Nanobody substitutions against a Clostridium DUF4351 domain-containing protein

The nanobody covered a mostly helical surface in the C-terminal half of a DUF4351 domain-containing protein from Clostridium, where hydrophobic side chains lay among acidic and basic ones. All structures and effects on binding described here were computed, and none was tested by experiment.

Target sequence: MTDLGKSLIQEGIEKGKAEGIEEGKAELLIKQLMKKFKKVPNEYKEKIKTLPKETIELIAIDIFELNSVEELERYF

Starting nanobody (VHH): EVQLVESGGGLVQTGDSLRLSCAASGSISGAKVLAWFRQAPGKQRELVARVLDDGSTAYADFAKVRFTISRDTAKQTVYLQMSSLRPEDTAVYYCAVVIGRELYWGQGTQVTVSS

Predicted structure:
């Protein structure tokens, strides 16, 4: 395998890990929201999956202070 | 159209304090979330703290004891008071505002903490 081929393979592995971690963070956040609020509208779940990772971090900190799921509108 | 300008960074020693400022200009009327993030060399940008329009605050675990976020609504300014600084706090610190689904960022201010 050429050095270029090895580099492309390694790049693909690292990209796959990063994408998987971001999906996992969004899914974990949705699970935590459902645990707290019992019901989370599907449209909110879909919007969360499209948010930047930094916004996912913001919502994750907010969970302890949210009084309703509708407060998530500040991030949409 | 939205402009955020951070200031207050610099070179300091372990144990020192610094106060970062973030001045907003343009249309941040109605923005409900203002935050500080940081990015150390070779690392991903990470949340430090955020403040809401009602004044409520929240912090990442590493920041809860040593850092305080505050805002001055009349001046459209957000502050990050940092104390007991450590070399691991060395990073570019970014102010951010949430508008819609997007984060808008300042240029960043460098904080360097020497031992």
């Amino acid at each position: 395998m050429t050095d270029l081929g090895k580099s492309l393979i390694q790049e693909g592995i690292e990209k796959g890990k990063a994408e998987g971690i971001e999906e996992g963070k969004a899914e974990l956040l949705i699970k935590q929201l459902m645990k707290k609020f019992k019901k989370v509208p599907n449209e909110y779940k879909e919007k969360i999956k499209t948010l930047p990772k930094e916004t996912i971090e913001l919502i994750a900190i907010d969970i302890f202070e949210l009084n309703s799921v509708e407060e998530l509108e500040r991030y949409f | 159209e939205v402009q955020l300008v951070e200031s207050g960074g610099g070179l300091v020693q372990t144990g020192d304090s610094l106060r970062l400022s973030c001045a907003a200009s343009g249309s941040i009327s109605g923005a409900k979330v203002l935050a500080w993030f940081r990015q150390a060399p070779g690392k991903q940008r990470e949340l430090v703290a955020r403040v809401l329009d009602d004044g409520s605050t929240a912090y990442a675990d590493f920041a809860k004891v040593r850092f305080t976020i505050s805002r001055d609504t009349a001046k459209q300014t957000v502050y990050l008071q940092m104390s007991s600084l450590r070399p691991e706090d060395t990073a570019v610190y970014y102010c951010a505002v949430v508008i819609g689904r997007e984060l808008y960022w300042g240029q960043g201010t460098q904080v360097t903490v020497s031992s």

Residues are numbered sequentially along each chain, without an antibody numbering scheme. Every substitution was in the nanobody, and each mutant was made from and compared with the running best, initially the starting design.

Mutant 1. The substitution p.Val33Gly altered a CDR1 residue that rested against target Leu58, Arg74 and Tyr75. Predicted binding was far weaker, and the complex could not be modeled reliably. Glycine has no side chain to cover this largely nonpolar patch, and it may also have loosened the loop.

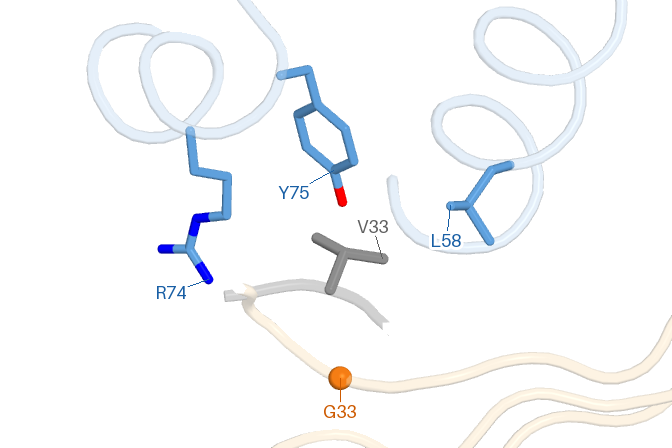
The p.Val33Gly site with target Leu58, Arg74 and Tyr75, showing the old side chain in gray, the new residue in orange and the target's residues in blue. These views use one predicted model apiece and draw its polar contacts as dashes; a bond that most other predictions lack is treated as absent in the text.

Mutant 2. Here p.Lys32Gln, p.Tyr59Phe and p.Leu103Arg came together. Lys32 in CDR1 had lain against target Arg74, Tyr59 in CDR2 had grazed target Ile61, and Leu103 in CDR3 had contacted target Glu54. The mutant was predicted to bind much worse, with no dependable placement on the target. Arginine near a glutamate might seem attractive, but its effect could not be separated from the others.

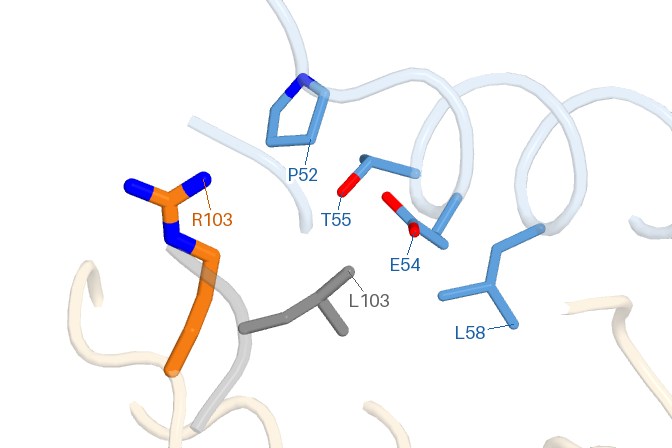
The p.Leu103Arg substitution, overlaid on the earlier complex, with target Pro52, Glu54, Thr55 and Leu58.

Mutant 3. This combined p.Ala58Asn and p.Tyr59Asp in CDR2 with p.Gly100Tyr in CDR3. Ala58 had sat against target Ile61, Tyr59 had brushed it, and Gly100 had skimmed target Arg74, Tyr75 and Phe76. The predicted effect was strongly negative, and the binding arrangement became uncertain. Polar groups beside an isoleucine, or a ring replacing glycine, could each have been responsible.

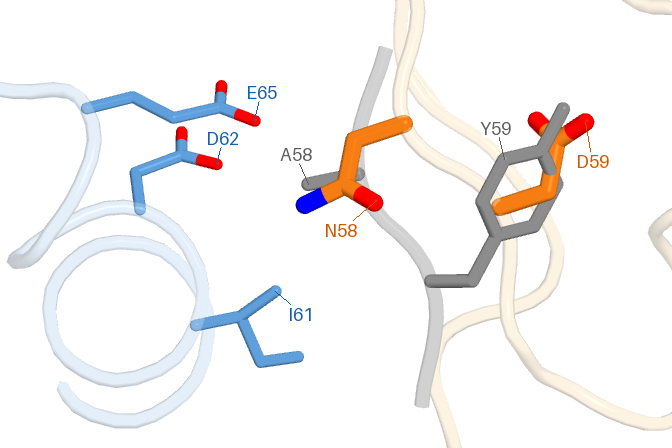
The p.Ala58Asn and p.Tyr59Asp substitutions with target Ile61, Asp62 and Glu65.

Mutant 4. In CDR3, p.Arg101Met replaced a residue that contacted target Lys47, Leu51 and Phe76 and hydrogen-bonded to target Thr50, with its positive charge close to that of Lys47. Predicted binding was stronger, and this became the running best. Methionine kept the packing but lost the hydrogen bond, while nanobody Asp54 gained a salt bridge to target Arg74. Removing charge repulsion while retaining a long nonpolar chain probably explained the gain.

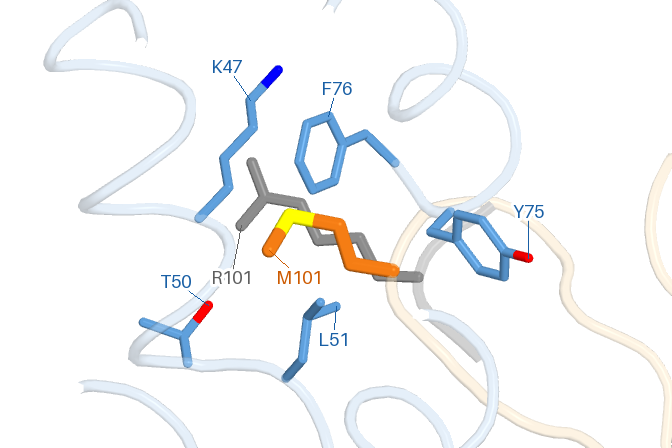
The p.Arg101Met substitution with target Lys47, Thr50, Leu51, Tyr75 and Phe76.

Mutant 5. The substitution p.Asp53Arg reversed the charge of a CDR2 residue that formed a salt bridge with target Arg74. It was predicted to be very harmful, and no trustworthy complex emerged. An attraction had presumably become a repulsion between arginines.

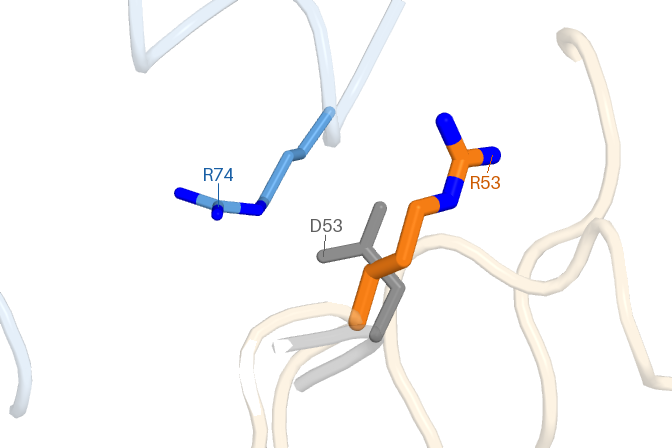
The p.Asp53Arg substitution, overlaid on the earlier complex, with target Arg74.

Mutant 6. With p.Arg50Lys, a CDR2 residue that lay against target Leu58 and formed a salt bridge with target Asp62 was shortened. Predicted binding was far weaker, and the nanobody's position was unresolved. The charge was preserved, so lysine's shorter reach may have mattered in this particular background.

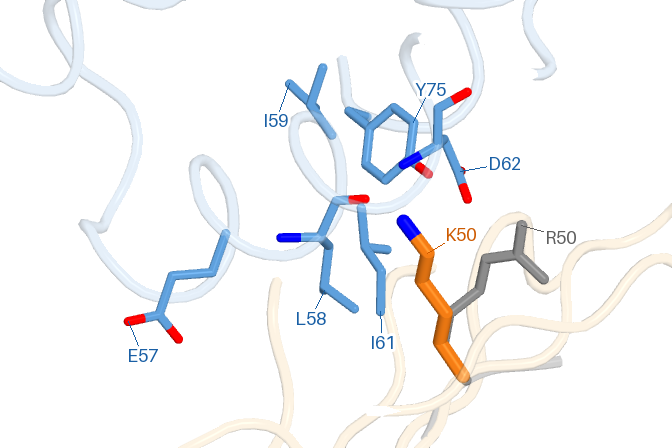
The p.Arg50Lys substitution, overlaid on the earlier complex, with target Leu58, Ile61, Asp62 and Tyr75.

Mutant 7. Leu52 in CDR2, which leaned on target Arg74, was changed by p.Leu52Met. The mutant was predicted to bind much worse and gave no reliable complex. Leucine's branched shape may have suited the arginine's nonpolar stem better, although the contacts did not explain so large a loss.

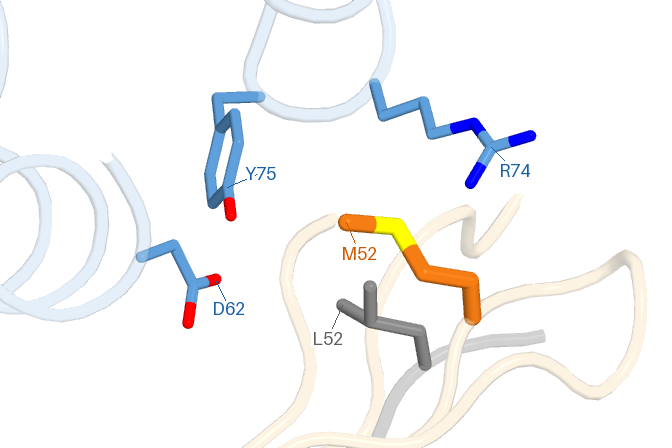
The p.Leu52Met substitution with target Asp62, Arg74 and Tyr75.

Mutant 8. The substitution p.Leu103Val shortened the CDR3 side chain lying against target Glu54. The predicted effect was strongly negative, leaving the binding arrangement in doubt. Valine, though also hydrophobic, may have lacked leucine's reach and shape.

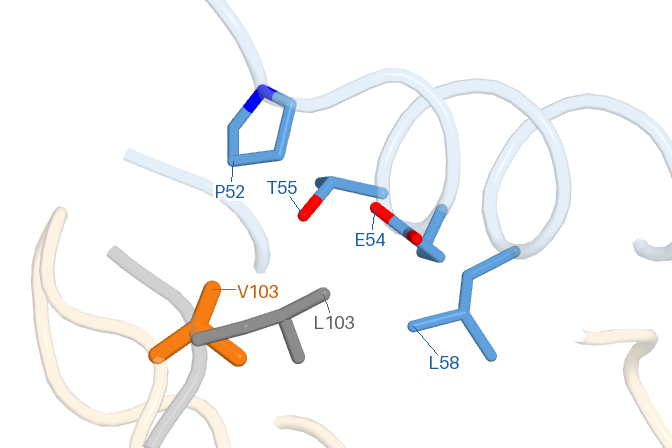
The p.Leu103Val substitution, overlaid on the earlier complex, with target Pro52, Glu54, Thr55 and Leu58.

Mutant 9. This joined p.Arg50Lys and p.Gly55Asp in CDR2 with p.Gly100Arg in CDR3. Arg50 had engaged target Leu58 and Asp62, Gly55 had made no lasting contact, and Gly100 had brushed target Tyr75 and Phe76. Predicted binding was far weaker, without a credible placement. Lys50 alone had done the same in this background, so little could be learned about the other substitutions.

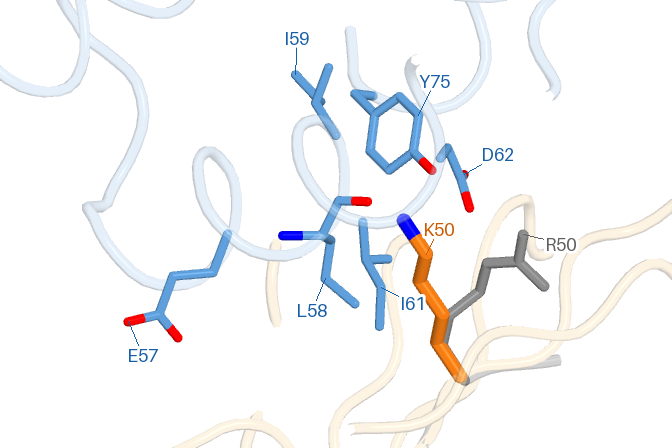
The p.Arg50Lys substitution, overlaid on the earlier complex, with target Leu58, Ile61, Asp62 and Tyr75.

Mutant 10. In p.Leu103Pro, proline replaced the CDR3 leucine beside target Glu54. This was predicted to be very harmful, and the complex was again uncertain. Proline restricts the backbone, but the similar result with valine suggested that losing leucine's shape could have been enough.

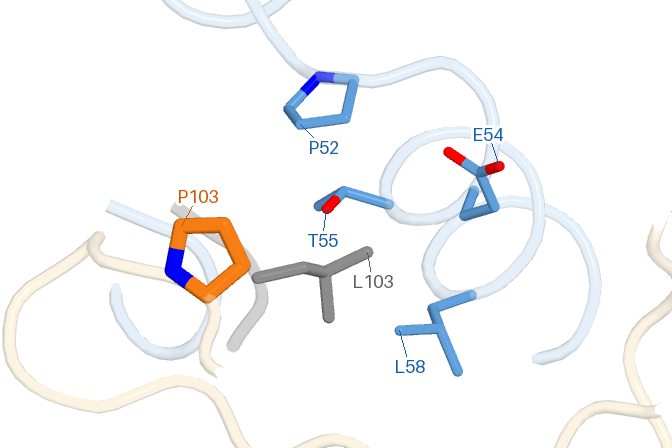
The p.Leu103Pro substitution, overlaid on the earlier complex, with target Pro52, Glu54, Thr55 and Leu58.

Mutant 11. Here p.Leu34Met in CDR1 accompanied p.Val98Pro and p.Gly100Arg in CDR3. Leu34 had no persistent target contact, Val98 rested on target Tyr75, and Gly100 grazed target Tyr75 and Phe76. The mutant was predicted to bind better, and all three substitutions entered the running best. Pro98 contacted target Leu58 as well as Tyr75, Met34 stayed off the interface, and Arg100 only skimmed target Phe76. Nanobody Ala35 now reached target Leu58, and nanobody Leu103 reached target Pro52. Broader nonpolar packing probably helped, though this mutant alone could not assign the credit.

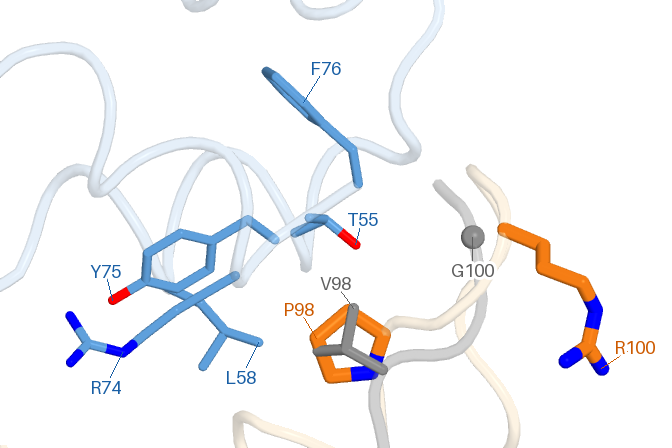
The p.Val98Pro and p.Gly100Arg substitutions with target Leu58, Arg74, Tyr75 and Phe76.

Mutant 12. The substitution p.Ile99Val trimmed a CDR3 residue that only brushed target Phe76. It was predicted to be harmless but brought no gain, so it was not kept. Valine made the same glancing contact, suggesting that the extra carbon contributed little.

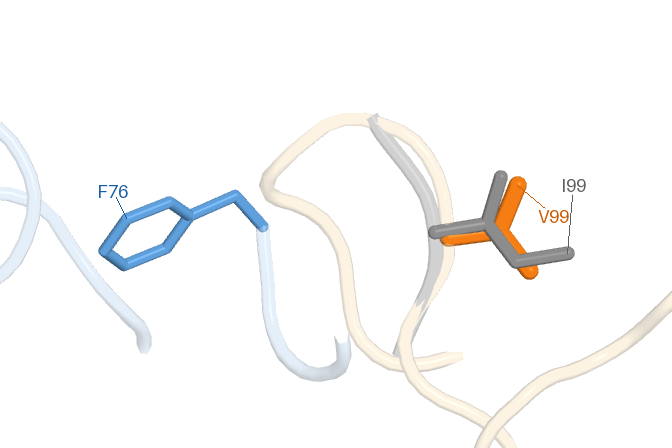
The p.Ile99Val substitution with target Phe76.

Mutant 13. The reversion p.Pro98Val removed the CDR3 proline lying against target Leu58 and Tyr75. Predicted binding was weaker. Valine retained only Tyr75, and the contacts of nanobody Ala35 with target Leu58 and nanobody Leu103 with target Pro52 disappeared. This isolated a contribution from Pro98, which probably shaped CDR3 so that other residues also seated closely.

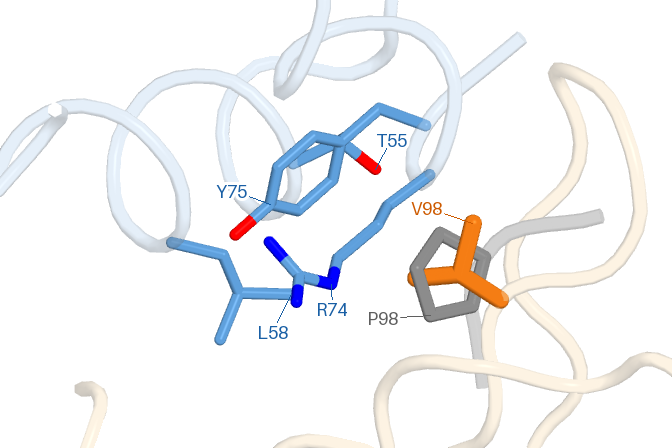
The p.Pro98Val substitution with target Thr55, Leu58, Arg74 and Tyr75.

Mutant 14. CDR2 received p.Leu52Phe, p.Asp54Thr and p.Ala58Lys. Leu52 had leaned on target Arg74, Asp54 had formed a salt bridge with it, and Ala58 had touched target Ile61 and Asp62. The predicted effect was strongly negative. Phe52 added target Tyr75, Thr54 lost steady contact, and Lys58 kept target Ile61 while pairing with target Glu65. Nanobody Asp53 lost its salt bridge to target Arg74, and nanobody Phe37 and Pro98 came away from target Leu58. The new contacts apparently came at the expense of the central ones.

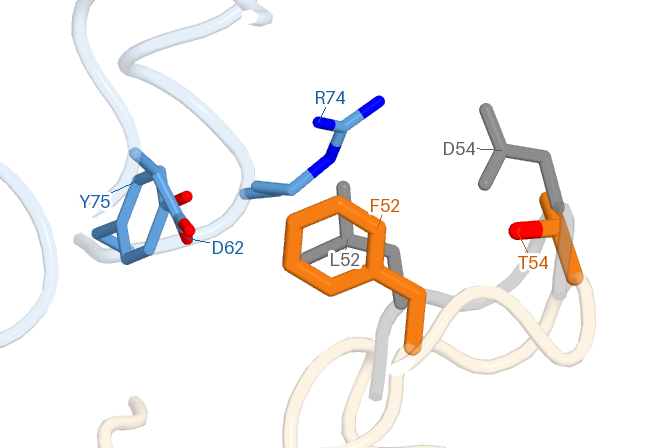
The p.Leu52Phe and p.Asp54Thr substitutions with target Asp62, Arg74 and Tyr75.

Mutant 15. With p.Asp54Trp, a large ring replaced a CDR2 salt-bridge partner of target Arg74. Predicted binding was essentially unchanged, and the running best stood. Tryptophan only grazed Arg74, and nanobody Pro98 lost contact with target Tyr75. This salt bridge seemed dispensable, perhaps because nanobody Asp53 still paired with the arginine.

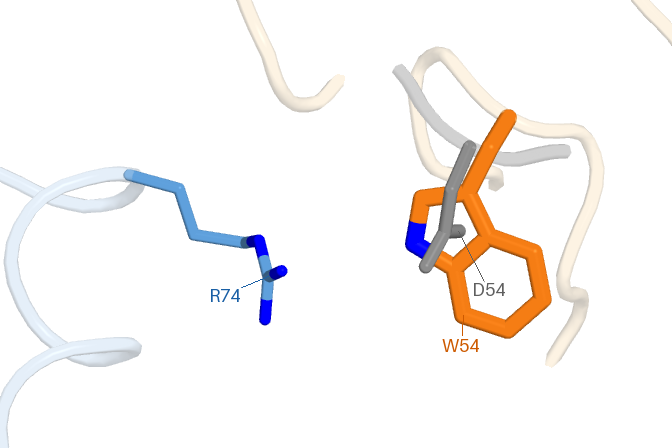
The p.Asp54Trp substitution with target Arg74.

Mutant 16. The substitution p.Tyr59Trp enlarged a CDR2 residue in light contact with target Ile61. The mutant was predicted to bind worse. Tryptophan touched Ile61 just as lightly, while nanobody Asp53 lost its salt bridge to target Arg74 and nanobody Pro98 left target Tyr75. The larger ring may have shifted the nanobody without adding useful packing.

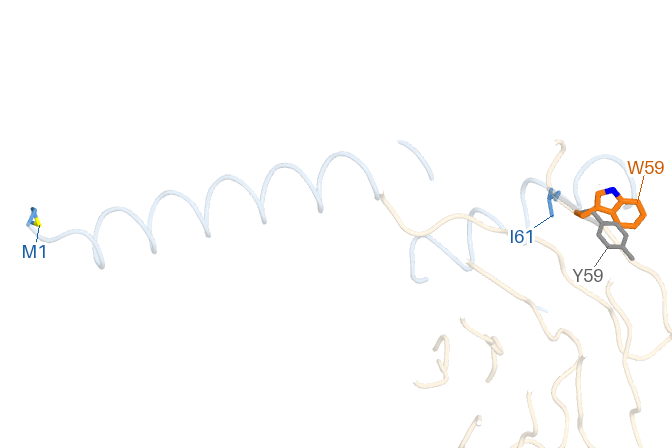
The p.Tyr59Trp substitution with target Met1 and Ile61.

Mutant 17. In CDR3, p.Ile99Pro changed the residue that skimmed target Phe76. It was predicted to be very harmful, and no dependable complex was obtained. Since valine had been tolerated here, the likely cause was the backbone constraint of another proline directly after nanobody Pro98.

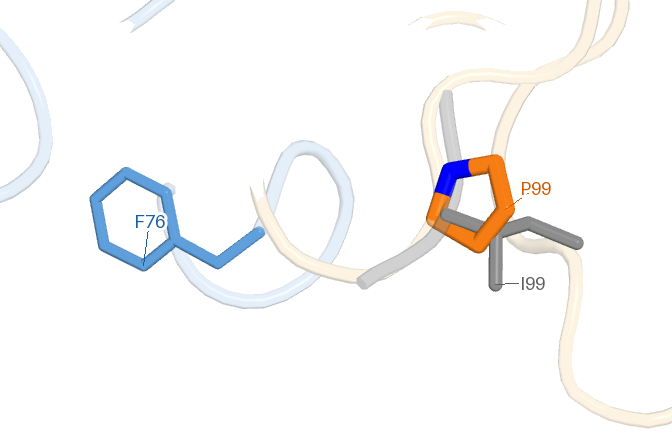
The p.Ile99Pro substitution with target Phe76.

Mutant 18. The substitution p.Arg50Lys was made again, now alongside Met34, Pro98 and Arg100, with Arg50 still engaging target Leu58 and Asp62. The predicted effect was positive, and this became the running best. Lysine kept both contacts, added packing with target Ile61, and hydrogen-bonded to target Tyr75 and the backbone of target Leu58. Nanobody Ala58 lost contact with target Ile61. The contrast with mutant 6 suggested that the repacking around Leu58 had created a site that suited lysine.

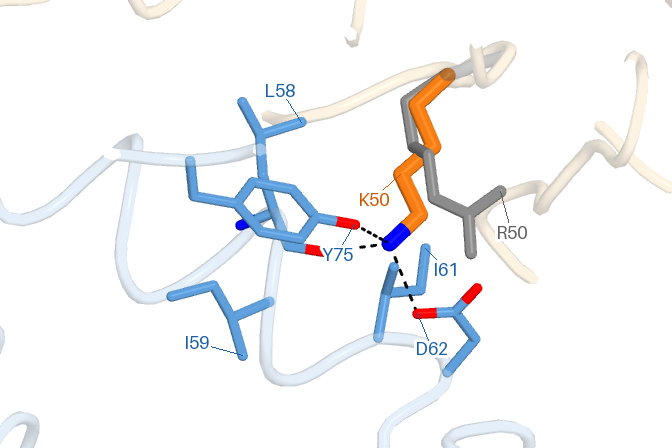
The p.Arg50Lys substitution with target Leu58, Ile59, Ile61, Asp62 and Tyr75.

Mutant 19. The substitution p.Lys50Tyr replaced the CDR2 lysine that engaged target Leu58, Ile61, Asp62 and Tyr75. Predicted binding was far weaker. Tyrosine lay against Leu58, Ile61 and Asp62 and hydrogen-bonded to the side chain and backbone of Asp62, but the salt bridge and the hydrogen bonds to Leu58 and Tyr75 were gone. A neutral ring was apparently a poor replacement for the positive charge.

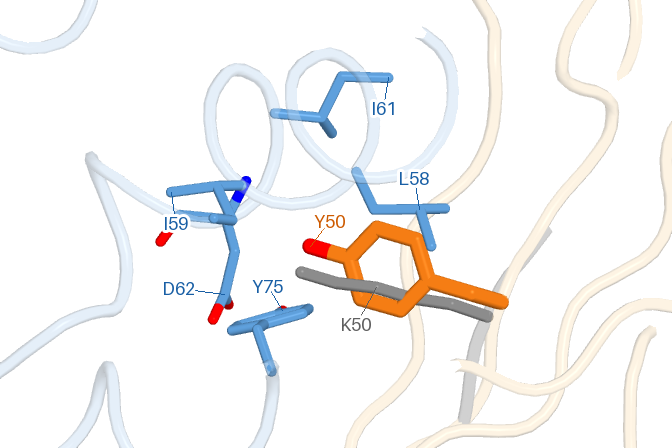
The p.Lys50Tyr substitution with target Leu58, Ile61, Asp62 and Tyr75.

The overall best was mutant 18, carrying p.Leu34Met, p.Arg50Lys, p.Val98Pro, p.Gly100Arg and p.Arg101Met. It was predicted to bind far better than the starting design, and its interface was modeled with confidence.

Final nanobody: EVQLVESGGGLVQTGDSLRLSCAASGSISGAKVMAWFRQAPGKQRELVAKVLDDGSTAYADFAKVRFTISRDTAKQTVYLQMSSLRPEDTAVYYCAVPIRMELYWGQGTQVTVSS

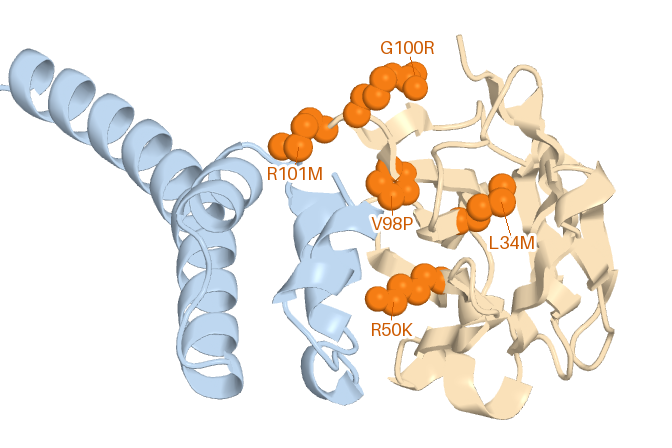
The whole final complex, with the target in pale blue, the nanobody in pale orange and the side chains that differ from the start as orange spheres.

The predictions favored close nonpolar packing over target Leu58 and Tyr75, supplied by nanobody Val33, Ala35 and Pro98, with framework Phe37 and Leu47 also covering Leu58. Target Asp62 called for a positive partner at nanobody position 50, where lysine surpassed arginine only once Met34, Pro98 and Arg100 were present. Target Arg74 was best served by nanobody Leu52 and the acidic Asp53, while position 54 was more permissive. The patch at target Lys47, Leu51 and Phe76 preferred uncharged methionine at nanobody position 101, and leucine at nanobody position 103 suited target Pro52 and Glu54.

The predictions argued against placing positive charges directly beside target Lys47 or Arg74, and against shrinking nanobody Val33 or Leu103, enlarging Tyr59 or putting proline at position 99. Added contacts were not favored when they came with a loss of packing on target Leu58 and of charge pairing with target Arg74.